The target is a putative restriction endonuclease domain-containing protein from Cytophagales, and the sequence used may be just one domain of it. Its binding site runs along an extended stretch from Asp2 to Arg12, across a helix bearing Glu16, Phe20 and Glu23, and over the following loop to a strand containing Leu37 and Ile39.

Target sequence: MDTVELRYKPLRLDDEFYEFCRENDQLKIERDSEGTLYIISNSGGTTGILNSIINYWLMHWHLARNLGHVFDSSTAFRLPNTSVRSPDASWVSNEKWEYLTDAEQTKFPPVCPDFVIELLSANDDLHTIQKKIQSEWIENGCSLAWLIDPFTETAYVYRPNADVEAVSGFSQLLSGGNVLEGFEFDLSKLKI

The starting design was a 63-residue minibinder that met this site with two helices.

Starting binder: SEEEEFRREYKEARREVSELLNSYASRNGGSSSRLFVKALRSLLDLLDKIEEKFEEEVEEERR

Predicted complex (target, then binder):
């Protein structure tokens, strides 16, 4: 998996950046708050299987509630700190989504999801991703985030103003708590 | 100055992208290489567009 990093602070021109991302929509492209661009090749097959399972069960819960919207890894969000990030799975409540204009909903939605899931890949550094979740998701308004590590069969649960909870073993359930009421994800689904 | 910093960052970014583009274009690679080559060419165009808009704004402010 190849990754290109480029520092160019003026990449904060959102319309031009959006067009660039659309022209190259077969790649995962992110931008941090300092204008650093990350261009990342597609995931491998195993990661694709796990992402599909995760997104299916999140969607399954959502369709019974209809209290928001589920997004897969193809959607990037423009966060309050100006970064543009694509979580592996996410959910945005109707409360947040309905305040966006039609135009905002069709580009990089300028909203932080209420819930995100990040799936650790073979090329990721755990500590780096944990810091990203805290600084990019939690601090920008995400209410609940999961980091799933299929290599050590561990999940990490992030909430605002709380210590990270580690859940050891994929025989466990993850709870959506009060953010995704009634959502329980059976980690054993990821034992493929 | 901010103008001098902008121009320095543009030149440096453009050089870096050009070097990456040459590296990927010379590889005997598959579809992943072609996607990166296309993206890097597109990024060069984006950098040049941003620089052009910046210089137009500088010129207009001096009028």
């Amino acid at each position: 998996m190849d990754t290109v990093e480029l520092r160019y602070k003026p990449l904060r021109l959102d319309d031009e950046f959006y067009e660039f991302c659309r022209e190259n929509d077969q790649l995962k492209i992110e931008r941090d708050s300092e204008g650093t661009l990350y261009i990342i090749s597609n995931s491998g097959g195993t990661t694709g299987i796990l992402n599909s399972i995760i997104n299916y069960w999140l969607m399954h819960w959502h369709l019974a509630r209809n209290l928001g919207h589920v997004f897969d890894s193809s959607t990037a969000f423009r966060l309050p700190n100006t970064s543009v990030r694509s979580p592996d799975a996410s959910w945005v409540s109707n409360e947040k989504w309905e305040y966006l204009t039609d135009a905002e909903q069709t580009k990089f939605p300028p909203v932080c999801p209420d819930f995100v899931i990040e799936l650790l890949s073979a090329n990721d550094d755990l500590h780096t991703i944990q810091k990203k979740i805290q600084s990019e998701w939690i601090e920008n308004g995400c209410s609940l985030a999961w980091l799933i590590d299929p290599f050590t069969e561990t999940a990490y649960v992030y909430r605002p103003n709380a210590d990270v909870e580690a859940v050891s073993g994929f025989s466990q359930l993850l709870s959506g708590g009060n953010v995704l009421e009634g959502f329980e994800f059976d980690l054993s689904k990821l034992k493929i | 100055s901010e103008e001098e910093e902008f121009r320095r960052e543009y030149k440096e970014a453009r050089r870096e992208v050009s070097e990456l583009l040459n590296s990927y274009a010379s590889r005997n690679g598959g579809s992943s290489s072609r996607l990166f080559v296309k993206a890097l060419r597109s990024l060069l165009d984006l950098l040049d567009k941003i620089e052009e808009k910046f210089e137009e704004e500088v010129e207009e402010e001096r009028r």

All structures and binding effects described here are computational predictions, not measurements. Each step changed the incumbent, the best binder so far, and was compared with it.

## Step 1: E9D/L43M

With E9D/L43M, the modelled interaction got weaker. In the binder's first helix, the shorter Asp9 kept target Lys9 but traded Tyr8 for Pro10. In the second, Met43 still met target Phe20 and Leu37, while exchanging Leu6 for Tyr8 and Leu11. These reshuffled contacts do not reveal which change was costly.

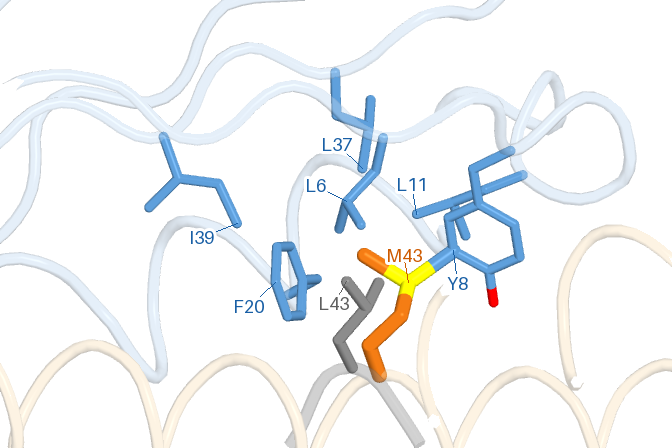
L43M near target Leu6, Tyr8, Phe20 and Leu37, with the old side chain gray, the new one orange and target residues blue. Each close-up shows one of several predicted models, with close polar atoms joined by dashes; the discussion ignores those that don't recur across predictions.

## Step 2: E9R/K38F

E9R/K38F was predicted to be severely damaging, and no reliable bound structure emerged. Binder Glu9 had rested against target Tyr8 and Lys9, where arginine might face charge repulsion. Binder Lys38 had hydrogen-bonded to the backbone of target Glu23, which a phenylalanine side chain cannot do.

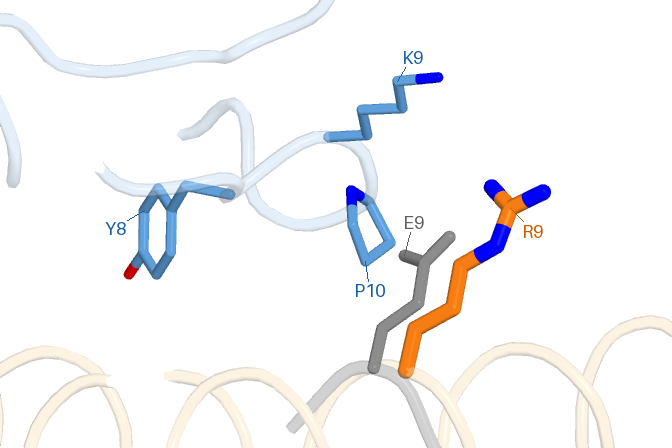
E9R beside target Tyr8, Lys9 and Pro10.

## Step 3: Y10I/S31K/K53S

Predicted affinity was higher with Y10I/S31K/K53S, which became the incumbent. Binder Tyr10 had leaned on target Tyr8, whereas Ile10 met Pro10, a good nonpolar partner for a branched side chain. Lys31 formed a hydrogen bond to target Gln26, where serine had made no lasting contact. Ser53 gave up the lysine's salt bridge to target Glu16.

Elsewhere, the binder's own Glu16 gained a salt bridge to target Arg7, and binder Val17 reached target Tyr8. The first helix may have settled more favorably, though no single change can take the credit.

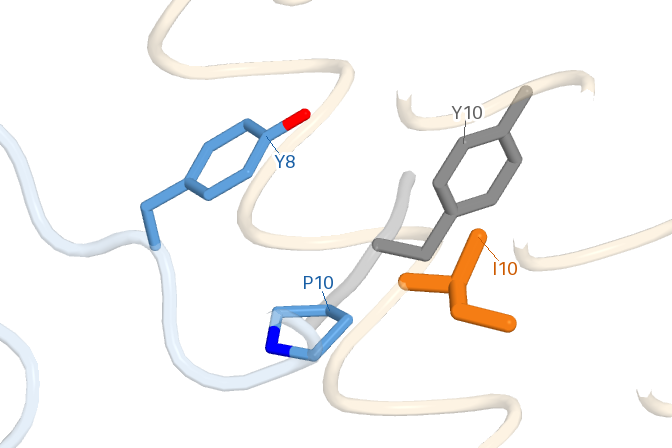
Y10I beside target Tyr8 and Pro10.

## Step 4: I10L/I50S

I10L/I50S was expected to reduce affinity sharply. Binder Ile10 and Ile50 had both lain against target Pro10, with Ile50 also touching Leu11. Leu10 only grazed target Tyr8, and Ser50 hydrogen-bonded to target Glu16 instead. Binder Phe6 left the proline too, so one plausible reading is that a polar bond could not replace the nonpolar cover.

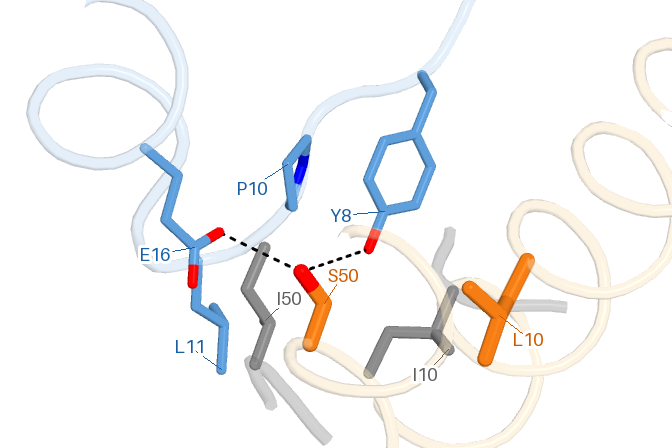
I50S and I10L with target Tyr8, Pro10, Leu11 and Glu16.

## Step 5: R15I/L46F

The modelled interaction became much weaker with R15I/L46F. Ile15 removed a positive charge near target Arg7, seemingly helpful, but made no stable contact. Binder Leu46 had touched target Glu16, and the larger Phe46 also reached Tyr8 and Leu13. The Arg7 salt bridge and a hydrogen bond between binder Leu47's backbone and target Tyr8 disappeared, suggesting that the ring disturbed the fit.

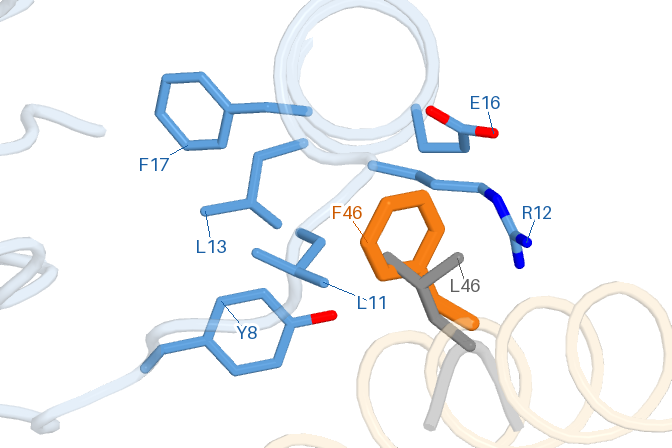
L46F among target Tyr8, Leu11, Leu13 and Glu16.

## Step 6: E16F/A39L/L46Y

E16F/A39L/L46Y was expected to hurt badly, and the complex could not be modelled with confidence. The change at binder position 16 removed the acid paired with target Arg7. Binder Ala39 had sat against target Phe20 and Asn24, perhaps with no room for leucine, while Tyr46 put a ring where leucine had met target Glu16.

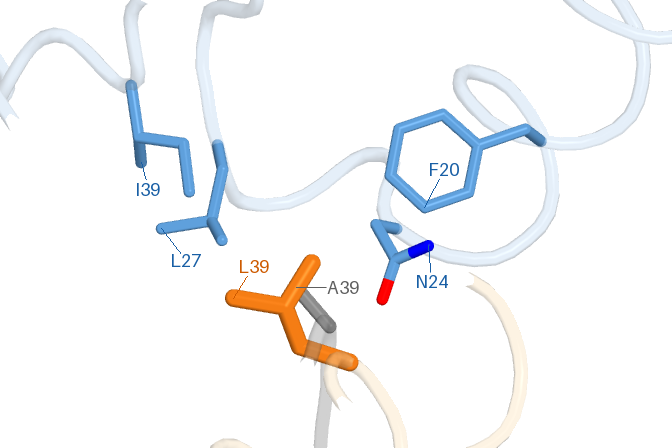
A39L near target Phe20, Asn24, Leu27 and Ile39.

## Step 7: L47V/I50V

For L47V/I50V, predicted affinity was far lower. Val47 kept target Tyr8, but lost the leucine's contact with Pro10 and the backbone hydrogen bond to Tyr8. Val50 met target Leu13 instead of Pro10 and Leu11. The shorter side chains probably could not cover the proline, and valine also suits helices less well than leucine.

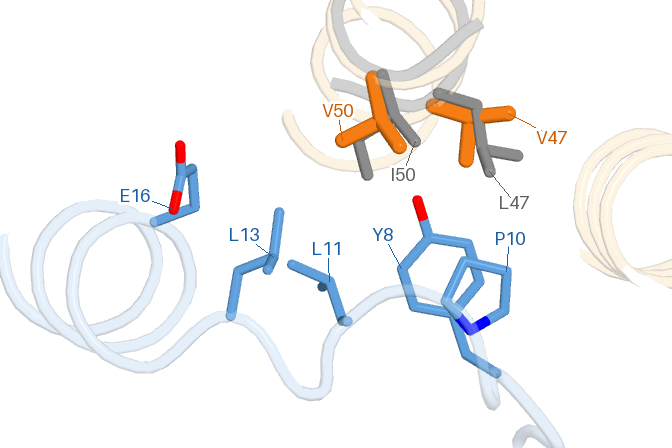
I50V and L47V with target Tyr8, Pro10, Leu11, Leu13 and Glu16.

## Step 8: L40V/L46V

L40V/L46V was predicted to be highly damaging, leaving the binder's placement uncertain. Binder Leu40 had only brushed target Leu6, and Leu46 had touched target Glu16. Such modest contacts hardly explain the result, though two valines may have destabilized the second helix.

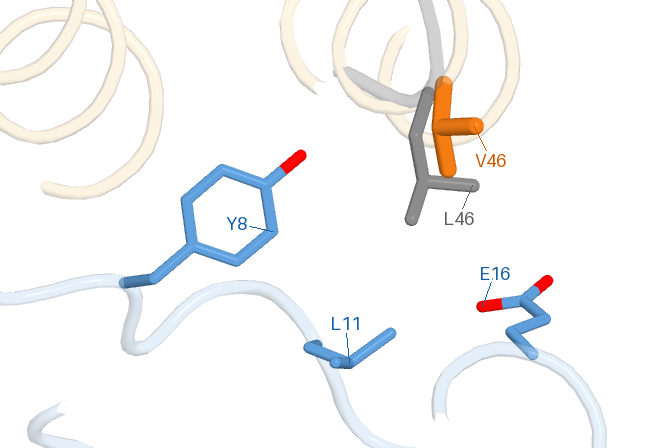
L46V, with the variant laid onto the earlier design's pose, near target Tyr8, Leu11 and Glu16.

## Step 9: E9V/L20V/L43W

A large drop in predicted affinity followed E9V/L20V/L43W, with no trustworthy model of the complex. Val9 removed the acid that, in the incumbent, paired with target Arg12. Val20 shortened a side chain resting on target Leu6. Binder Leu43 had nestled among target Tyr8, Phe20 and Leu37, where tryptophan may be too bulky.

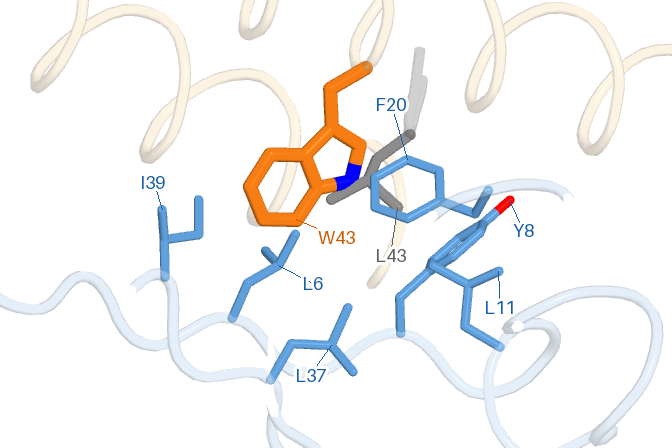
L43W among target Leu6, Tyr8, Phe20 and Leu37.

## Step 10: F6L/E9I/F36Y

F6L/E9I/F36Y was expected to reduce affinity greatly, and no convincing binding arrangement was found. Binder Phe6 had covered target Pro10 and Arg12, and Glu9 had offered that arginine a charge that isoleucine lacks. Binder Phe36 had been surrounded by target residues including Val4, Leu27, Ile39 and Ile40, a largely nonpolar setting that might not suit tyrosine's hydroxyl.

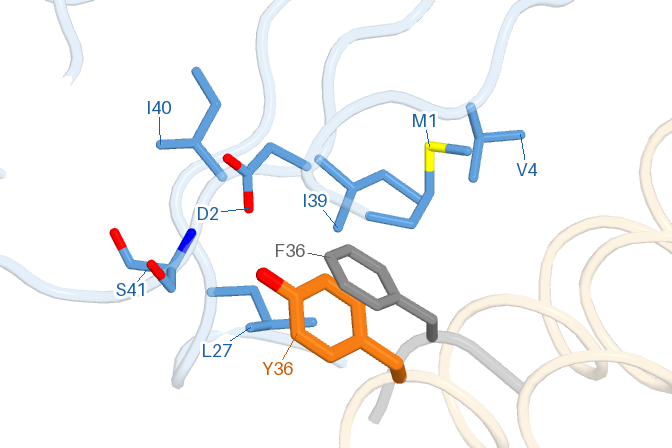
F36Y with target Asp2, Val4, Leu27, Ile39, Ile40 and Ser41.

## Step 11: K31V/L47M

K31V/L47M made the modelled interaction much weaker. Val31 lost the lysine's hydrogen bond to target Gln26. Met47 retained target Tyr8 but not Pro10, and the backbones of binder residues 43 and 47 both lost their hydrogen bonds to Tyr8. Since valine at 47 had shown similar losses, leucine's particular shape may matter there.

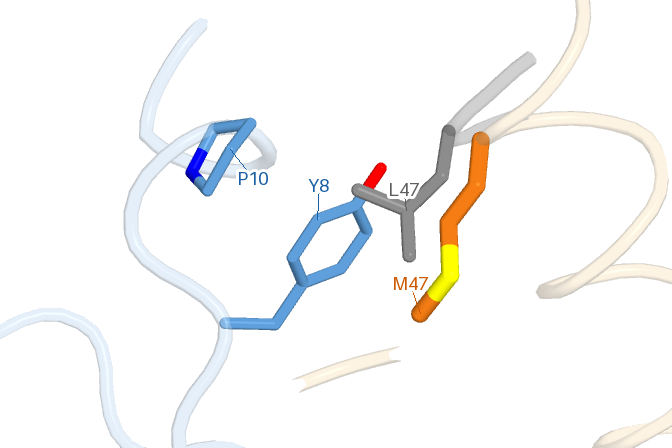
L47M beside target Tyr8 and Pro10.

## Step 12: F6Y/E9M/S42G

Predicted affinity was lower with F6Y/E9M/S42G. Tyr6 only skimmed target Pro10, where phenylalanine had covered both it and Arg12. Met9 gave up the Arg12 salt bridge for faint contacts with target residues 7 to 9, and Gly42 kept little of serine's contact with target Phe20. New contacts from binder Leu46 to target Phe17 and Phe20 apparently did not compensate.

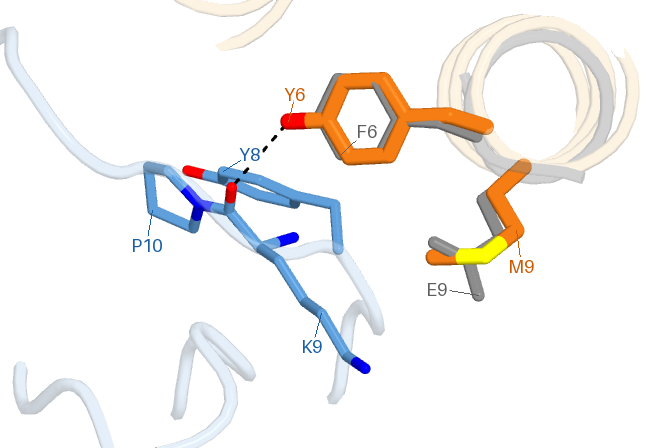
F6Y and E9M, with the old binder laid onto the new pose, near target Tyr8, Lys9 and Pro10.

## Step 13: E16D/L20V

E16D/L20V was predicted to be advantageous and became the new incumbent. Binder Asp16 kept the salt bridge to target Arg7, though not glutamate's hydrogen bond to its backbone. Val20 touched target Val4 as well as Leu6, the leucine's partner. Shorter side chains may let the first helix sit more snugly along this strand. L20V had also appeared in step 9, which suggests that the other changes caused that predicted loss.

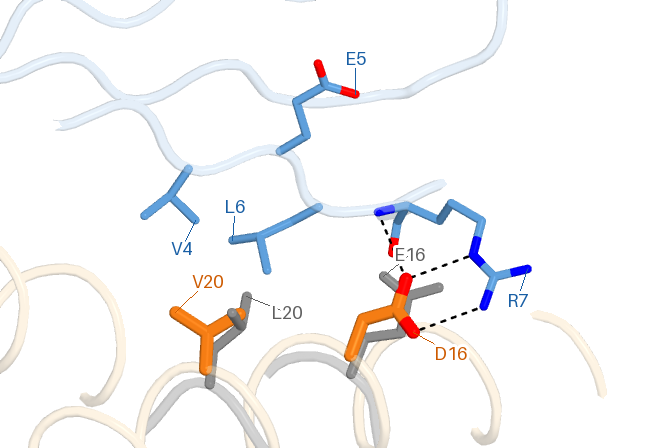
E16D and L20V along target Val4, Glu5, Leu6 and Arg7.

## Step 14: I10Y/A13F/S53Q

I10Y/A13F/S53Q was expected to hurt considerably. Tyr10 left target Pro10 and scarcely reached Tyr8. Binder Ala13 had fitted against target Tyr8 and Pro10, whereas Phe13 lay along Leu6, Arg7 and Tyr8. Gln53 added only glancing contacts with target Leu13 and Glu16. Binder Phe6 and Glu9 both lost target Arg12, as though the new rings had displaced the first helix.

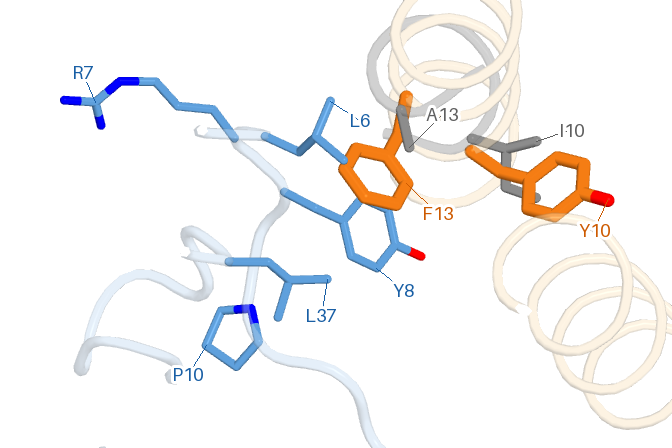
A13F and I10Y near target Leu6, Arg7, Tyr8 and Pro10.

## Step 15: I10Y/Y24R/L47V

With I10Y/Y24R/L47V, predicted affinity fell steeply, and the binder had no dependable placement. Binder Tyr24 had only lightly touched target Asp2 and Val4, and any attraction between arginine and Asp2 was apparently insufficient. The other changes replaced Ile10 and Leu47, both partners of target Pro10, with residues that had missed it in earlier models.

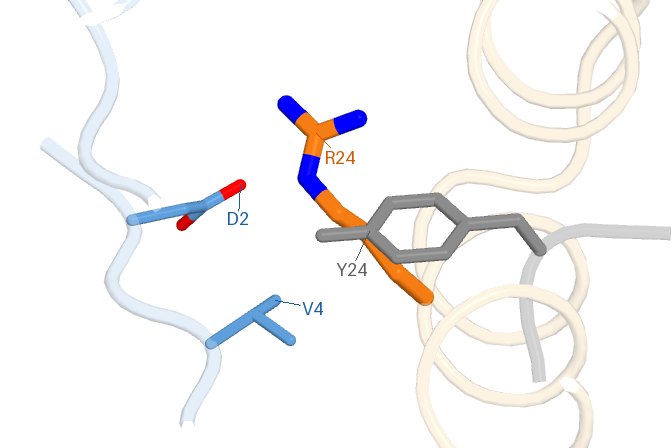
Y24R, with the variant laid onto the earlier design's pose, near target Asp2 and Val4.

## What this target wants

The best design came from step 13 and carried Y10I/E16D/L20V/S31K/K53S. Its modelled interaction was much stronger than the starting binder's, and its interface was predicted with confidence.

Final binder: SEEEEFRREIKEARRDVSEVLNSYASRNGGKSSRLFVKALRSLLDLLDKIEESFEEEVEEERR

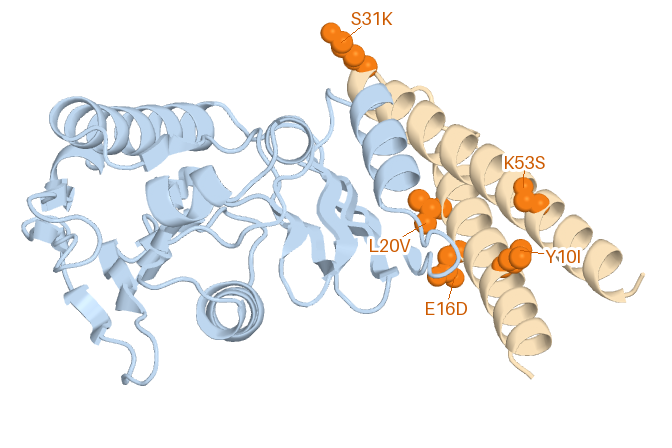
The final complex, with the target pale blue, the binder pale orange and side chains that differ from the start as orange spheres.

The predictions favor nonpolar cover for target Pro10, supplied by binder Phe6, Ile10, Ala13, Leu47 and Ile50. They also favor Phe36 in the patch around target Leu27 and Ile39, Leu43 against target Tyr8, Phe20 and Leu37, and valines at 17 and 20 along the target's Val4 to Tyr8 stretch. For polar contacts, they favor binder Glu9 and Asp16 opposite target Arg12 and Arg7, and Lys38 bonding to target Glu23 and Asn24.

Because changes always came in groups, the cautions for individual positions are inferences. The predictions argue against added bulk at binder positions 13, 39, 43 and 46, shorter side chains at 46, 47 and 50, tyrosine at 6, 10 or 36, and removing either acid that faces a target arginine.